# A nanobody interface on the methyltransferase RsmD

The target was 16S rRNA (guanine(966)-N(2))-methyltransferase RsmD from Actinomycetota.

Target sequence: MRIVAGRFGGRRLVAPPGRATRPTSDRVREALFSILGPLDGERVLDLFAGSGALGLEALSRGAASATLVERAPGALRALRANVEALGAPAEVVAADARSFLRSAREQGAEYDLVFLDPPYRAASGLGRDLELEPVLAAGARVVAESDRRSPLDLSLPVTDERRYGDTLIRIHTLP

Starting nanobody, numbered sequentially along the chain: QVQLQESGGGLVQPGGSLRLSCAASGTISNIKIMGWYRQAPGKERELVASISSKGYTNYAESVEGRFTISRDNVKNTLYLQMNSLKPEDTAMYYCRDILFRSWGQGTQVTVSS

Here is the predicted structure of the unmutated complex.
């Protein structure tokens, strides 16, 4: 997989070991970031970062920062290698997404763009278990990737929805 | 926790240079990403440059090649070296931990002949 555009455009990313990857394809990432538009100055949170493809793409396109949360050891190794290779101004956090959000709320952290791409079989209740709103800036966007048959259940308004095969992408906006 | 105070602004002619400083009341070594923002009259605040705790940087396209962000964790200070200044660089400049919700008072940079 590759960074599609921006400062790091064309750079190859190391994938997490040991699984048949379901990476968001380069074509799907290009389409998503076209919909998102300019990212200059955005503070990005990637709660299930994997290789970091989404958060690192956002940095490549002008985001101010990216916080890349991941708990799986193999994914963390790939993620850290990718951040170091790019020299990207990203923070890698080895944590469970719920624990991370609790800590971020307590610290007063604020994000403009959040990616939710949970593991393939995440329970449908995941959206209700995540306390996203306390860490969202006004007008923040949350990009939820899910199987179209089992959408992530977020309470935020949906402002855009696209399908790519069996993958459903929703963009939610905090009013 | 850590309080940040900007300084080093002023009036300068086009083509000139300034170095902005951001002094911290405590250690900055634990702050993961720091940055400089600016706000020109009638415009929204924009990121100018950011630097991670490991020293990796990012710059706005409009300043790349002219501005240099650096951090000195021993002196607990963030810097912005601004070279080849242009009238469009005129703005109030703010340093911060990028994830903070609040803004300080900033330091004014005015580029005028």
């Amino acid at each position: 997989m590759r960074i599609v555009a921006g400062r790091f455009g064309g750079r190859r990313l190391v994938a997490p070991p040991g699984r048949a990857t379901r990476p968001t394809s380069d074509r799907v990432r290009e389409a998503l970031f076209s919909i998102l538009g300019p990212l200059d100055g955005e503070r990005v949170l990637d709660l299930f970062a994997g290789s970091g493809a989404l958060g690192l793409e956002a940095l490549s396109r002008g985001a101010a920062s990216a916080t890349l949360v991941e708990r799986a050891p193999g994914a963390l190794r790939a993620l850290r290698a990718n951040v170091e290779a790019l020299g990207a101004p990203a923070e890698v956090v080895a944590a469970d997404a719920r624990s991370f959000l609790r800590s971020a709320r307590e610290q007063g952290a604020e994000y403009d763009l959040v990616f939710l791409d949970p593991p393939y079989r995440a329970a449908s209740g995941l959206g209700r278990d995540l306390e996203l709103e306390p860490v969202l800036a006004a007008g923040a966007r949350v990009v939820a990737e899910s199987d179209r048959r089992s959408p992530l259940d977020l309470s935020l308004p949906v402002t855009d929805e696209r399908r790519y095969g069996d993958t459903l992408i929703r963009i939610h906006t905090l009013p | 926790q850590v309080q940040l105070q900007e300084s080093g602004g002023g009036l300068v002619q086009p083509g000139g240079s300034l170095r902005l400083s951001c002094a911290a009341s405590g250690t900055i070594s634990n702050i993961k990403i720091m940055g400089w923002y600016r706000q020109a009259p009638g415009k929204e605040r924009e990121l100018v440059a950011s630097i991670s705790s490991k020293g990796y940087t990012n710059y706005a396209e409009s300043v790349e090649g002219r501005f240099t962000i650096s951090r000195d964790n021993v002196k607990n200070t963030l810097y912005l070296q601004m070279n080849s200044l242009k009238p469009e660089d005129t703005a109030m400049y703010y340093c911060r931990d990028i994830l903070f919700r609040s803004w300080g008072q900033g330091t004014q940079v005015t580029v005028s002949s």

Every structure described here, and every gain, loss or lack of change, is a computational estimate rather than a measurement.

## The CDRs along the target's strands and loops

The first design, I33W/Y56P, ranked worse than the starting nanobody, which served as the template. Binder I33 in CDR1 had rested against target S65 and A90, and Y56 in CDR2 against the target's G87 and A88. The variant could not be placed reliably. Tryptophan may have been too bulky, or proline may have bent CDR2 while removing its aromatic ring.

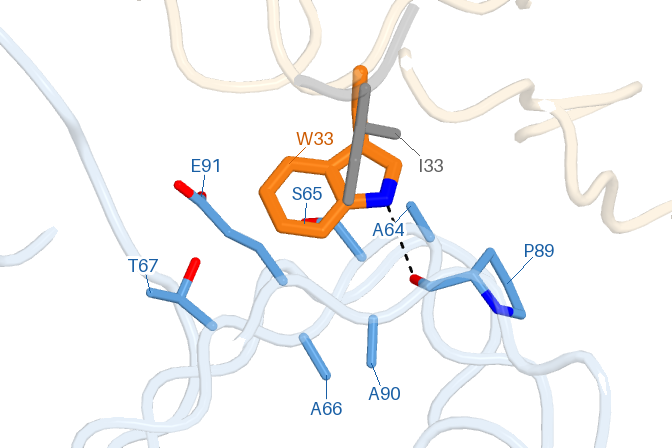
I33W near target S65, A90 and E91, with the old side chain in gray, the new one in orange and target residues in blue. The close-ups each come from a single predicted structure, whose polar contacts are dashed; the text follows the consensus of the predictions, so the two can differ.

I33L/R101N also ranked worse, with no dependable binding geometry. Binder R101 in CDR3 had lain against target E110, forming a salt bridge with it and a hydrogen bond to the backbone of target P134. Asparagine lacks that reach and charge, although the altered branching at binder position 33 could also have mattered.

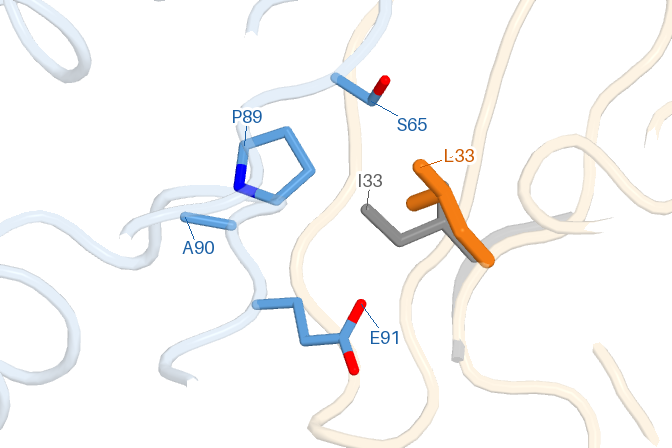
I33L, overlaid on the template's pose, beside target S65, P89 and A90.

Predicted affinity was lower for R96K/L99G, both in CDR3. Lysine kept the positive charge that binder R96 had held near target R43, so any repulsion probably remained. Glycine removed the side chain that had met target Y111 and could have loosened the loop. The resulting complex was uncertain.

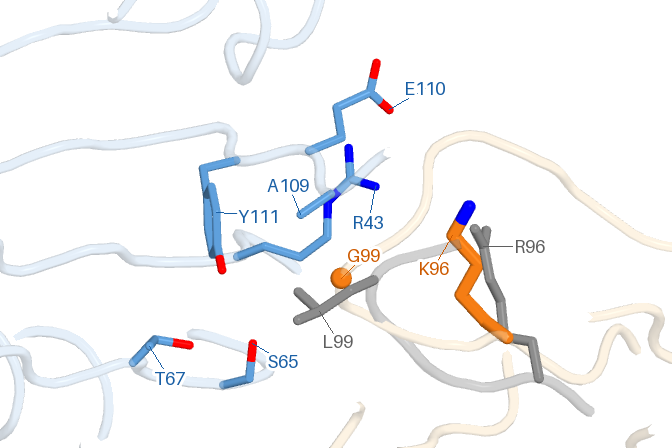
R96K/L99G with target R43, E110 and Y111.

With I98L/R101G, the design ranked worse and its position on the target was unresolved. Binder I98 had fitted against target R43 and A64, and leucine offered the same volume in a different shape. Glycine at 101 was the harsher change chemically, leaving nothing to pair with target E110.

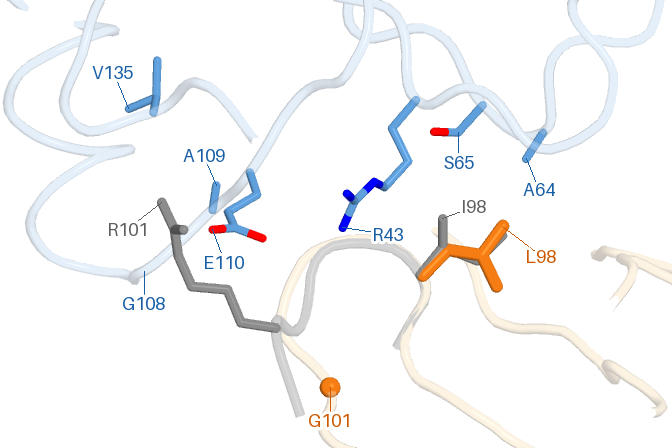
I98L/R101G near target R43, A64 and E110.

Y56A/L99I ranked worse as well and gave no trustworthy complex. Alanine removed the binder ring covering target G87 and A88, while isoleucine moved the branch point of the side chain facing target Y111. Either could have weakened a close nonpolar fit.

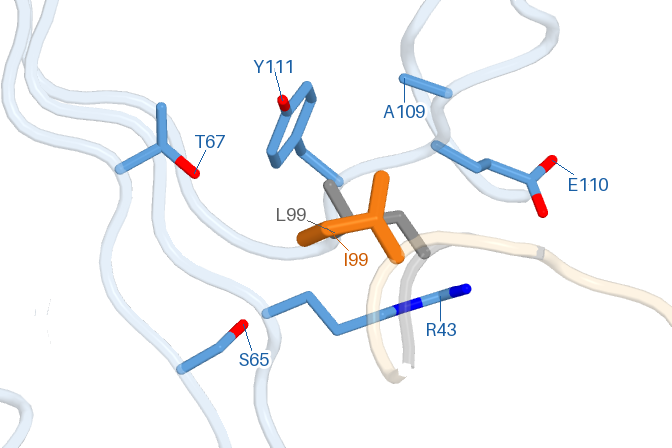
L99I among target R43, A109 and Y111.

## CDR2 and the target loops at R7 and A63

T57D/N58Q, in CDR2, ranked far better and became the template. Binder D57 kept threonine's backbone hydrogen bond to target R7. Like the asparagine before it, Q58 hydrogen-bonded to target R7 and the A63 backbone and touched P89, but it also reached the backbone of target L59. Binder framework residue L47 gained contact with target G41.

Glutamine's extra methylene plausibly let its amide reach further, and aspartate may have suited the positive charge around target R7. The two contributions were not separated.

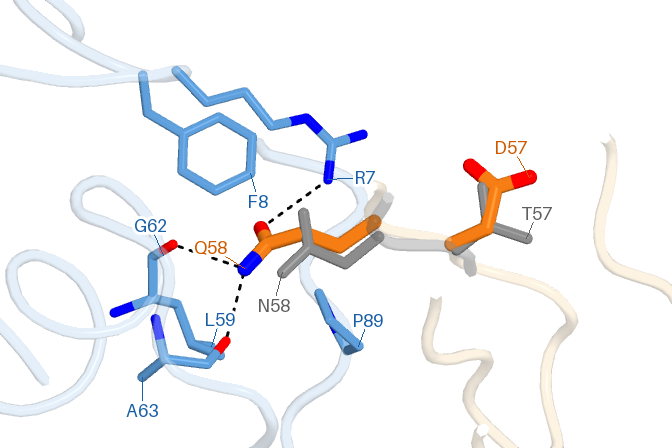
T57D/N58Q with target R7, L59, A63 and P89.

K32A/S50Y ranked far worse than this new template, and no reliable placement emerged. Binder K32 in CDR1 had leaned on target E91, and S50 in CDR2 had hydrogen-bonded to the target's A64 backbone. Tyrosine may not have fitted where a small hydroxyl approached the main chain, while alanine removed a positive side chain beside an acid.

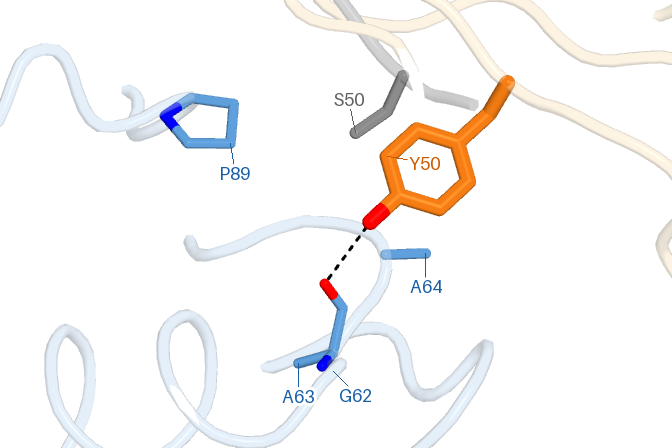
S50Y beside target G62, A63 and A64.

Predicted affinity was far lower with Q58N/R101G. Binder N58 held only target R7, losing the contacts with L59, A63 and P89, and G101 made no lasting contact. Binder L99 also lost a backbone hydrogen bond to target E110, and new contacts from F100 to target Q107 and A109 did not make up for the losses. Both CDR2 and CDR3 appeared to have loosened, so neither mutation could be blamed alone.

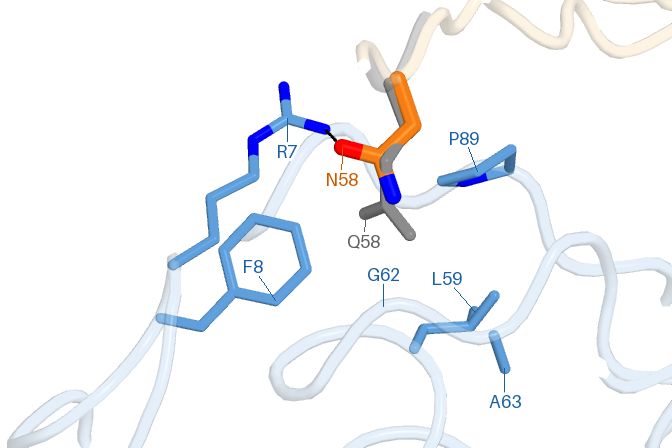
Q58N facing target R7, L59 and A63.

## Around target E91 and E110

I33A/R101K ranked better, and both mutations joined the template. Binder I33 had by then been touching target S65, P89 and A90, whereas alanine only grazed S65 and E91. K101 stayed against target E110 but lacked arginine's salt bridge and its hydrogen bond to the P134 backbone. These reduced contacts did not explain the gain. A smaller residue at 33 may have let neighbouring loops settle, but that mutation was never tested alone.

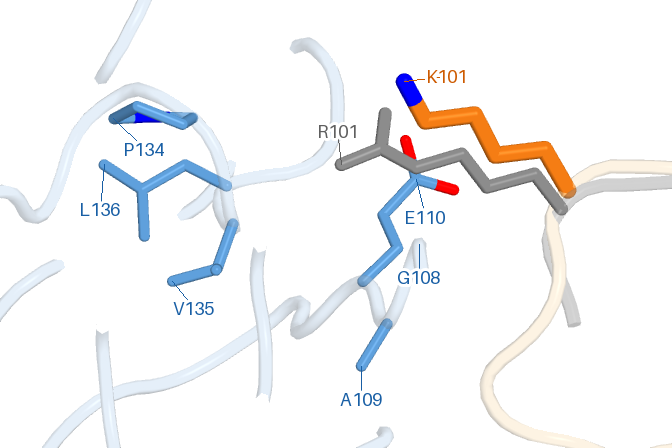
R101K near target E110 and P134.

The D57I/L99F design ranked far worse. Binder I57 retained the backbone hydrogen bond to target R7 but carried no charge. F99 preserved leucine's contacts with target R43 and Y111 and its backbone bond to E110, while exchanging A109 for S65. Binder K32 lost touch with target E91. The larger ring may have shifted the nanobody, or the missing acid may have mattered.

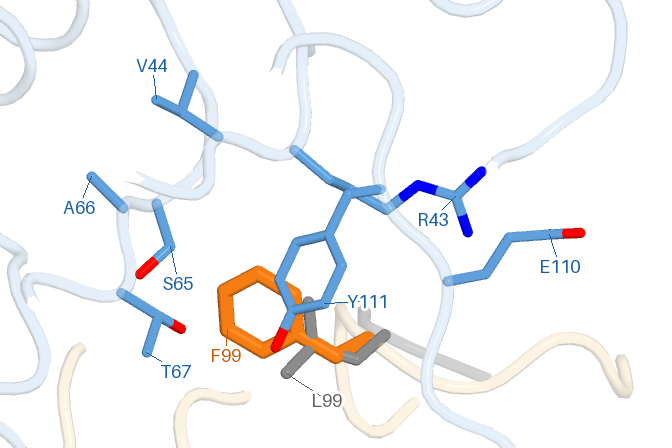
L99F among target R43, S65 and Y111.

For A33T/Q58I, predicted affinity was far lower. Binder T33 made firmer contact with target S65 and added a hydrogen bond to E91. I58 still touched target R7 and P89, but its hydrocarbon side chain could make none of glutamine's hydrogen bonds to R7, L59 and A63. That loss seemed the likelier cause, though added bulk at 33 may have contributed.

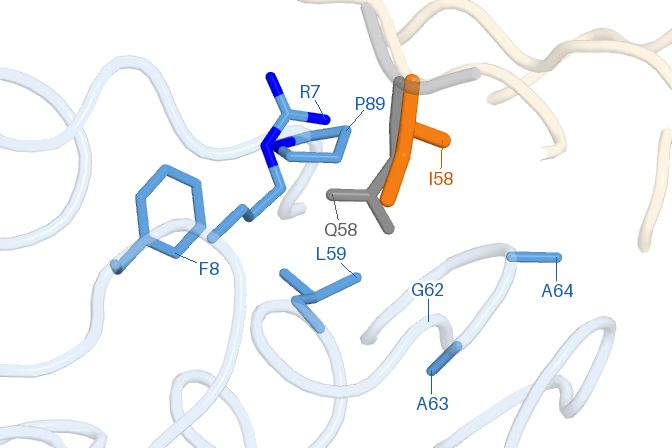
Q58I with target R7, L59, A63 and P89.

L99Q/F100W ranked far worse and left the binding mode uncertain. Binder L99 had nestled among target R43, A109 and Y111, an environment that may have suited a polar amide poorly. F100 had only skimmed target R43, Q107 and G108, so there was little evidence of a pocket for a larger ring.

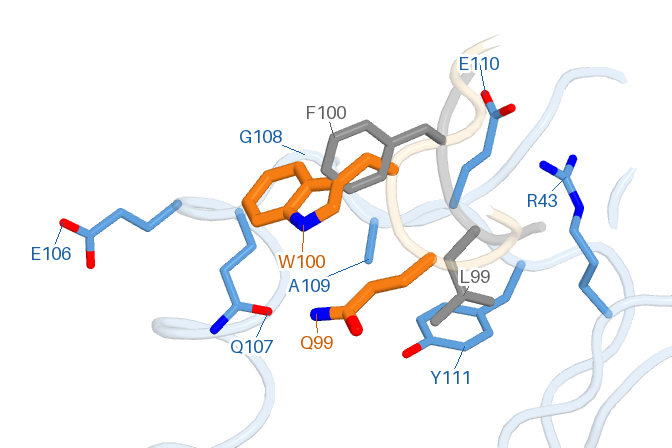
L99Q/F100W, superimposed on the template's pose, near target R43, Q107 and Y111.

Y56H/K101R probably ranked worse, and the template was kept. Binder H56 still covered target G87 and A88 but lost tyrosine's contact with E84 in the adjoining helix. R101 recovered both the salt bridge to target E110 and the hydrogen bond to the P134 backbone. Those bonds brought no evident net benefit, although the smaller ring at 56 could have masked one.

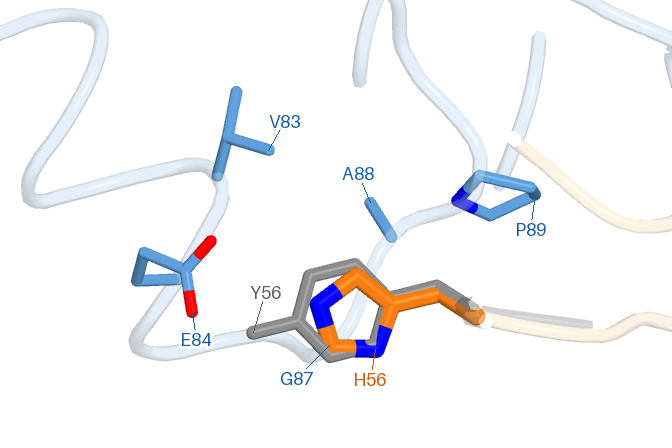
Y56H beside target E84, G87 and A88.

## The flanks of CDR2 and CDR3

S52K/S53F ranked far worse, without a well-defined complex. In CDR2, binder S52 had sat against target P89, and S53 had hydrogen-bonded to target E91 through both backbone and side chain. Two large replacements probably crowded this close approach, and phenylalanine had no hydroxyl to offer the acid.

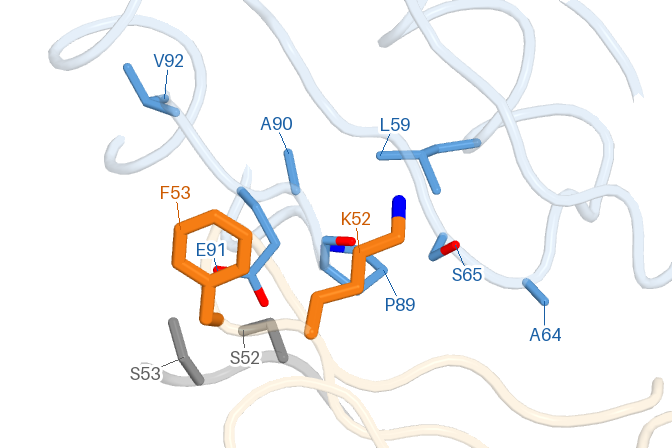
S52K/S53F, laid over the template's pose, with target P89, A90 and E91.

K32Q/L99K gave far lower predicted affinity and could not be positioned with confidence. Glutamine removed the binder's positive charge beside target E91. Lysine at 99 introduced one where leucine had touched target R43 and Y111, plausibly trading a nonpolar fit for repulsion.

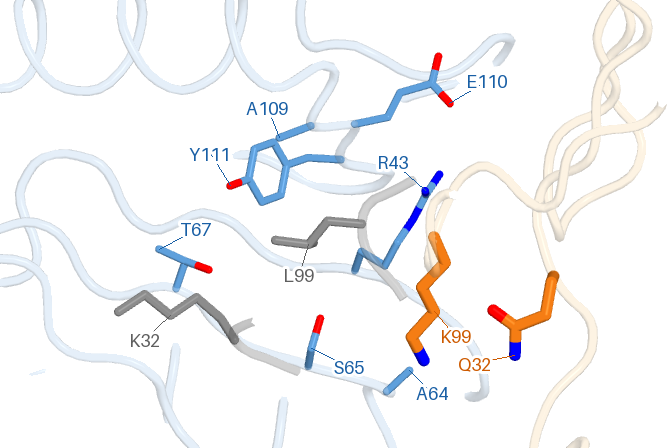
K32Q/L99K, with target R43, A109 and Y111 drawn.

The pair S53R/D57E ranked far worse, again with an unreliable placement. Arginine could in principle have paired with target E91, but may have been too long for the space binder S53 occupied. Glutamate preserved the charge at 57 near target R7 while extending its reach. Complementary charges were evidently not enough in this combination.

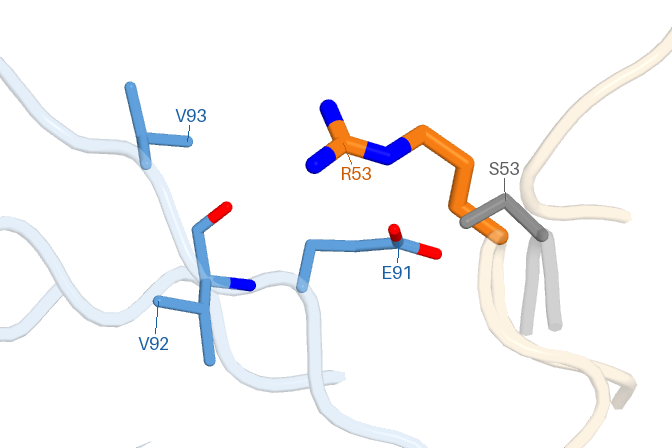
S53R, set on the template's pose, next to target E91, V92 and V93.

Predicted affinity was also far lower for D57Y/F100H, whose binding geometry remained unclear. Tyrosine replaced the binder's small acid near target R7 with a bulky neutral ring. Histidine made position 100 more polar beside target Q107 and G108. Since D57 had bonded through its backbone and F100 had made only glancing contact, the old contacts explained little of the drop.

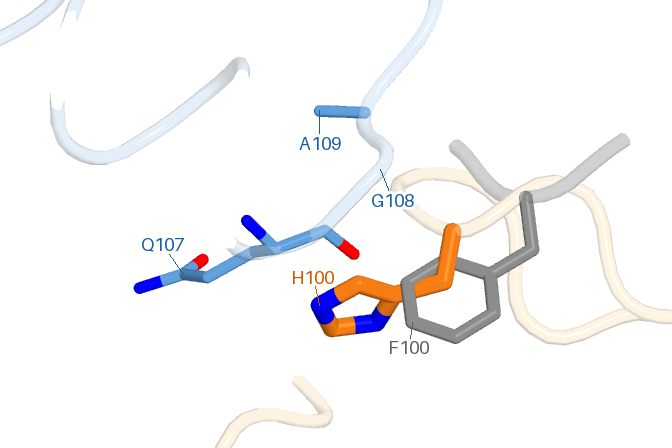
F100H near target Q107, G108 and A109.

D57L/Q58L ranked far worse and yielded no convincing complex. The leucines removed both the binder's negative charge near target R7 and the amide that had linked R7 with the L59 and A63 backbones. This polar patch probably had its hydrogen-bonding groups left unsatisfied.

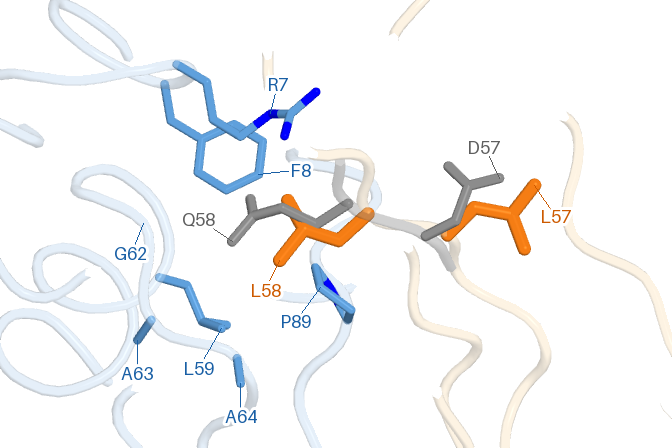
D57L/Q58L facing target R7, L59 and A63.

## What the predictions favor on RsmD

The best design carried I33A/T57D/N58Q/R101K. It ranked far better than the starting nanobody, and its interface was predicted with confidence.

Final sequence: QVQLQESGGGLVQPGGSLRLSCAASGTISNIKAMGWYRQAPGKERELVASISSKGYDQYAESVEGRFTISRDNVKNTLYLQMNSLKPEDTAMYYCRDILFKSWGQGTQVTVSS

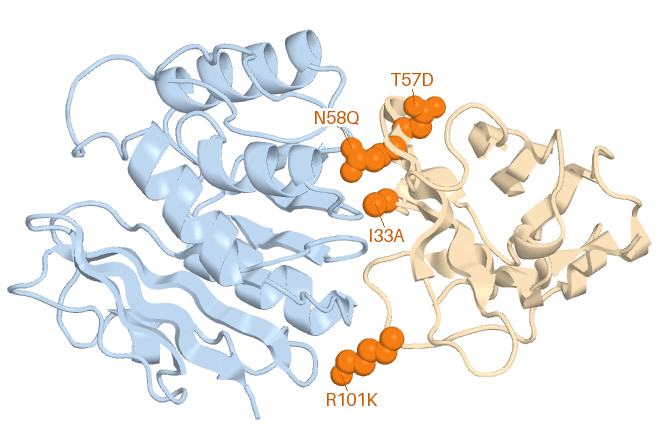
The whole final complex, with the target in pale blue, the binder in pale orange and side chains differing from the start as orange spheres.

Because all mutations came in pairs, the preferences at individual positions are inferences. The predictions most clearly favored a polar CDR2, with binder Q58 bridging target R7 and the L59 and A63 backbones, and D57 beside it. Small serines at binder 50, 52 and 53 suited the close approach to target A64, P89 and E91, while Y56 covered target E84, G87 and A88. Framework L47 added nonpolar contact with target G41 and A64.

In CDR3, the favored arrangement placed aliphatic I98 and L99 against target R43, A64, A109 and Y111, with backbone hydrogen bonds to R43 and E110. Every design that replaced L99 ranked worse. Lysines at binder 32 and 101 lay beside target E91 and E110, though the best design had no salt bridge to E110, and it carried a small alanine at 33.

The predictions argued against hydrophobic replacements at binder 57 and 58, bulky residues in place of the CDR2 serines, and polar or positive side chains at 99. An added hydrogen bond or salt bridge did not ensure higher predicted affinity when the fit elsewhere was disturbed.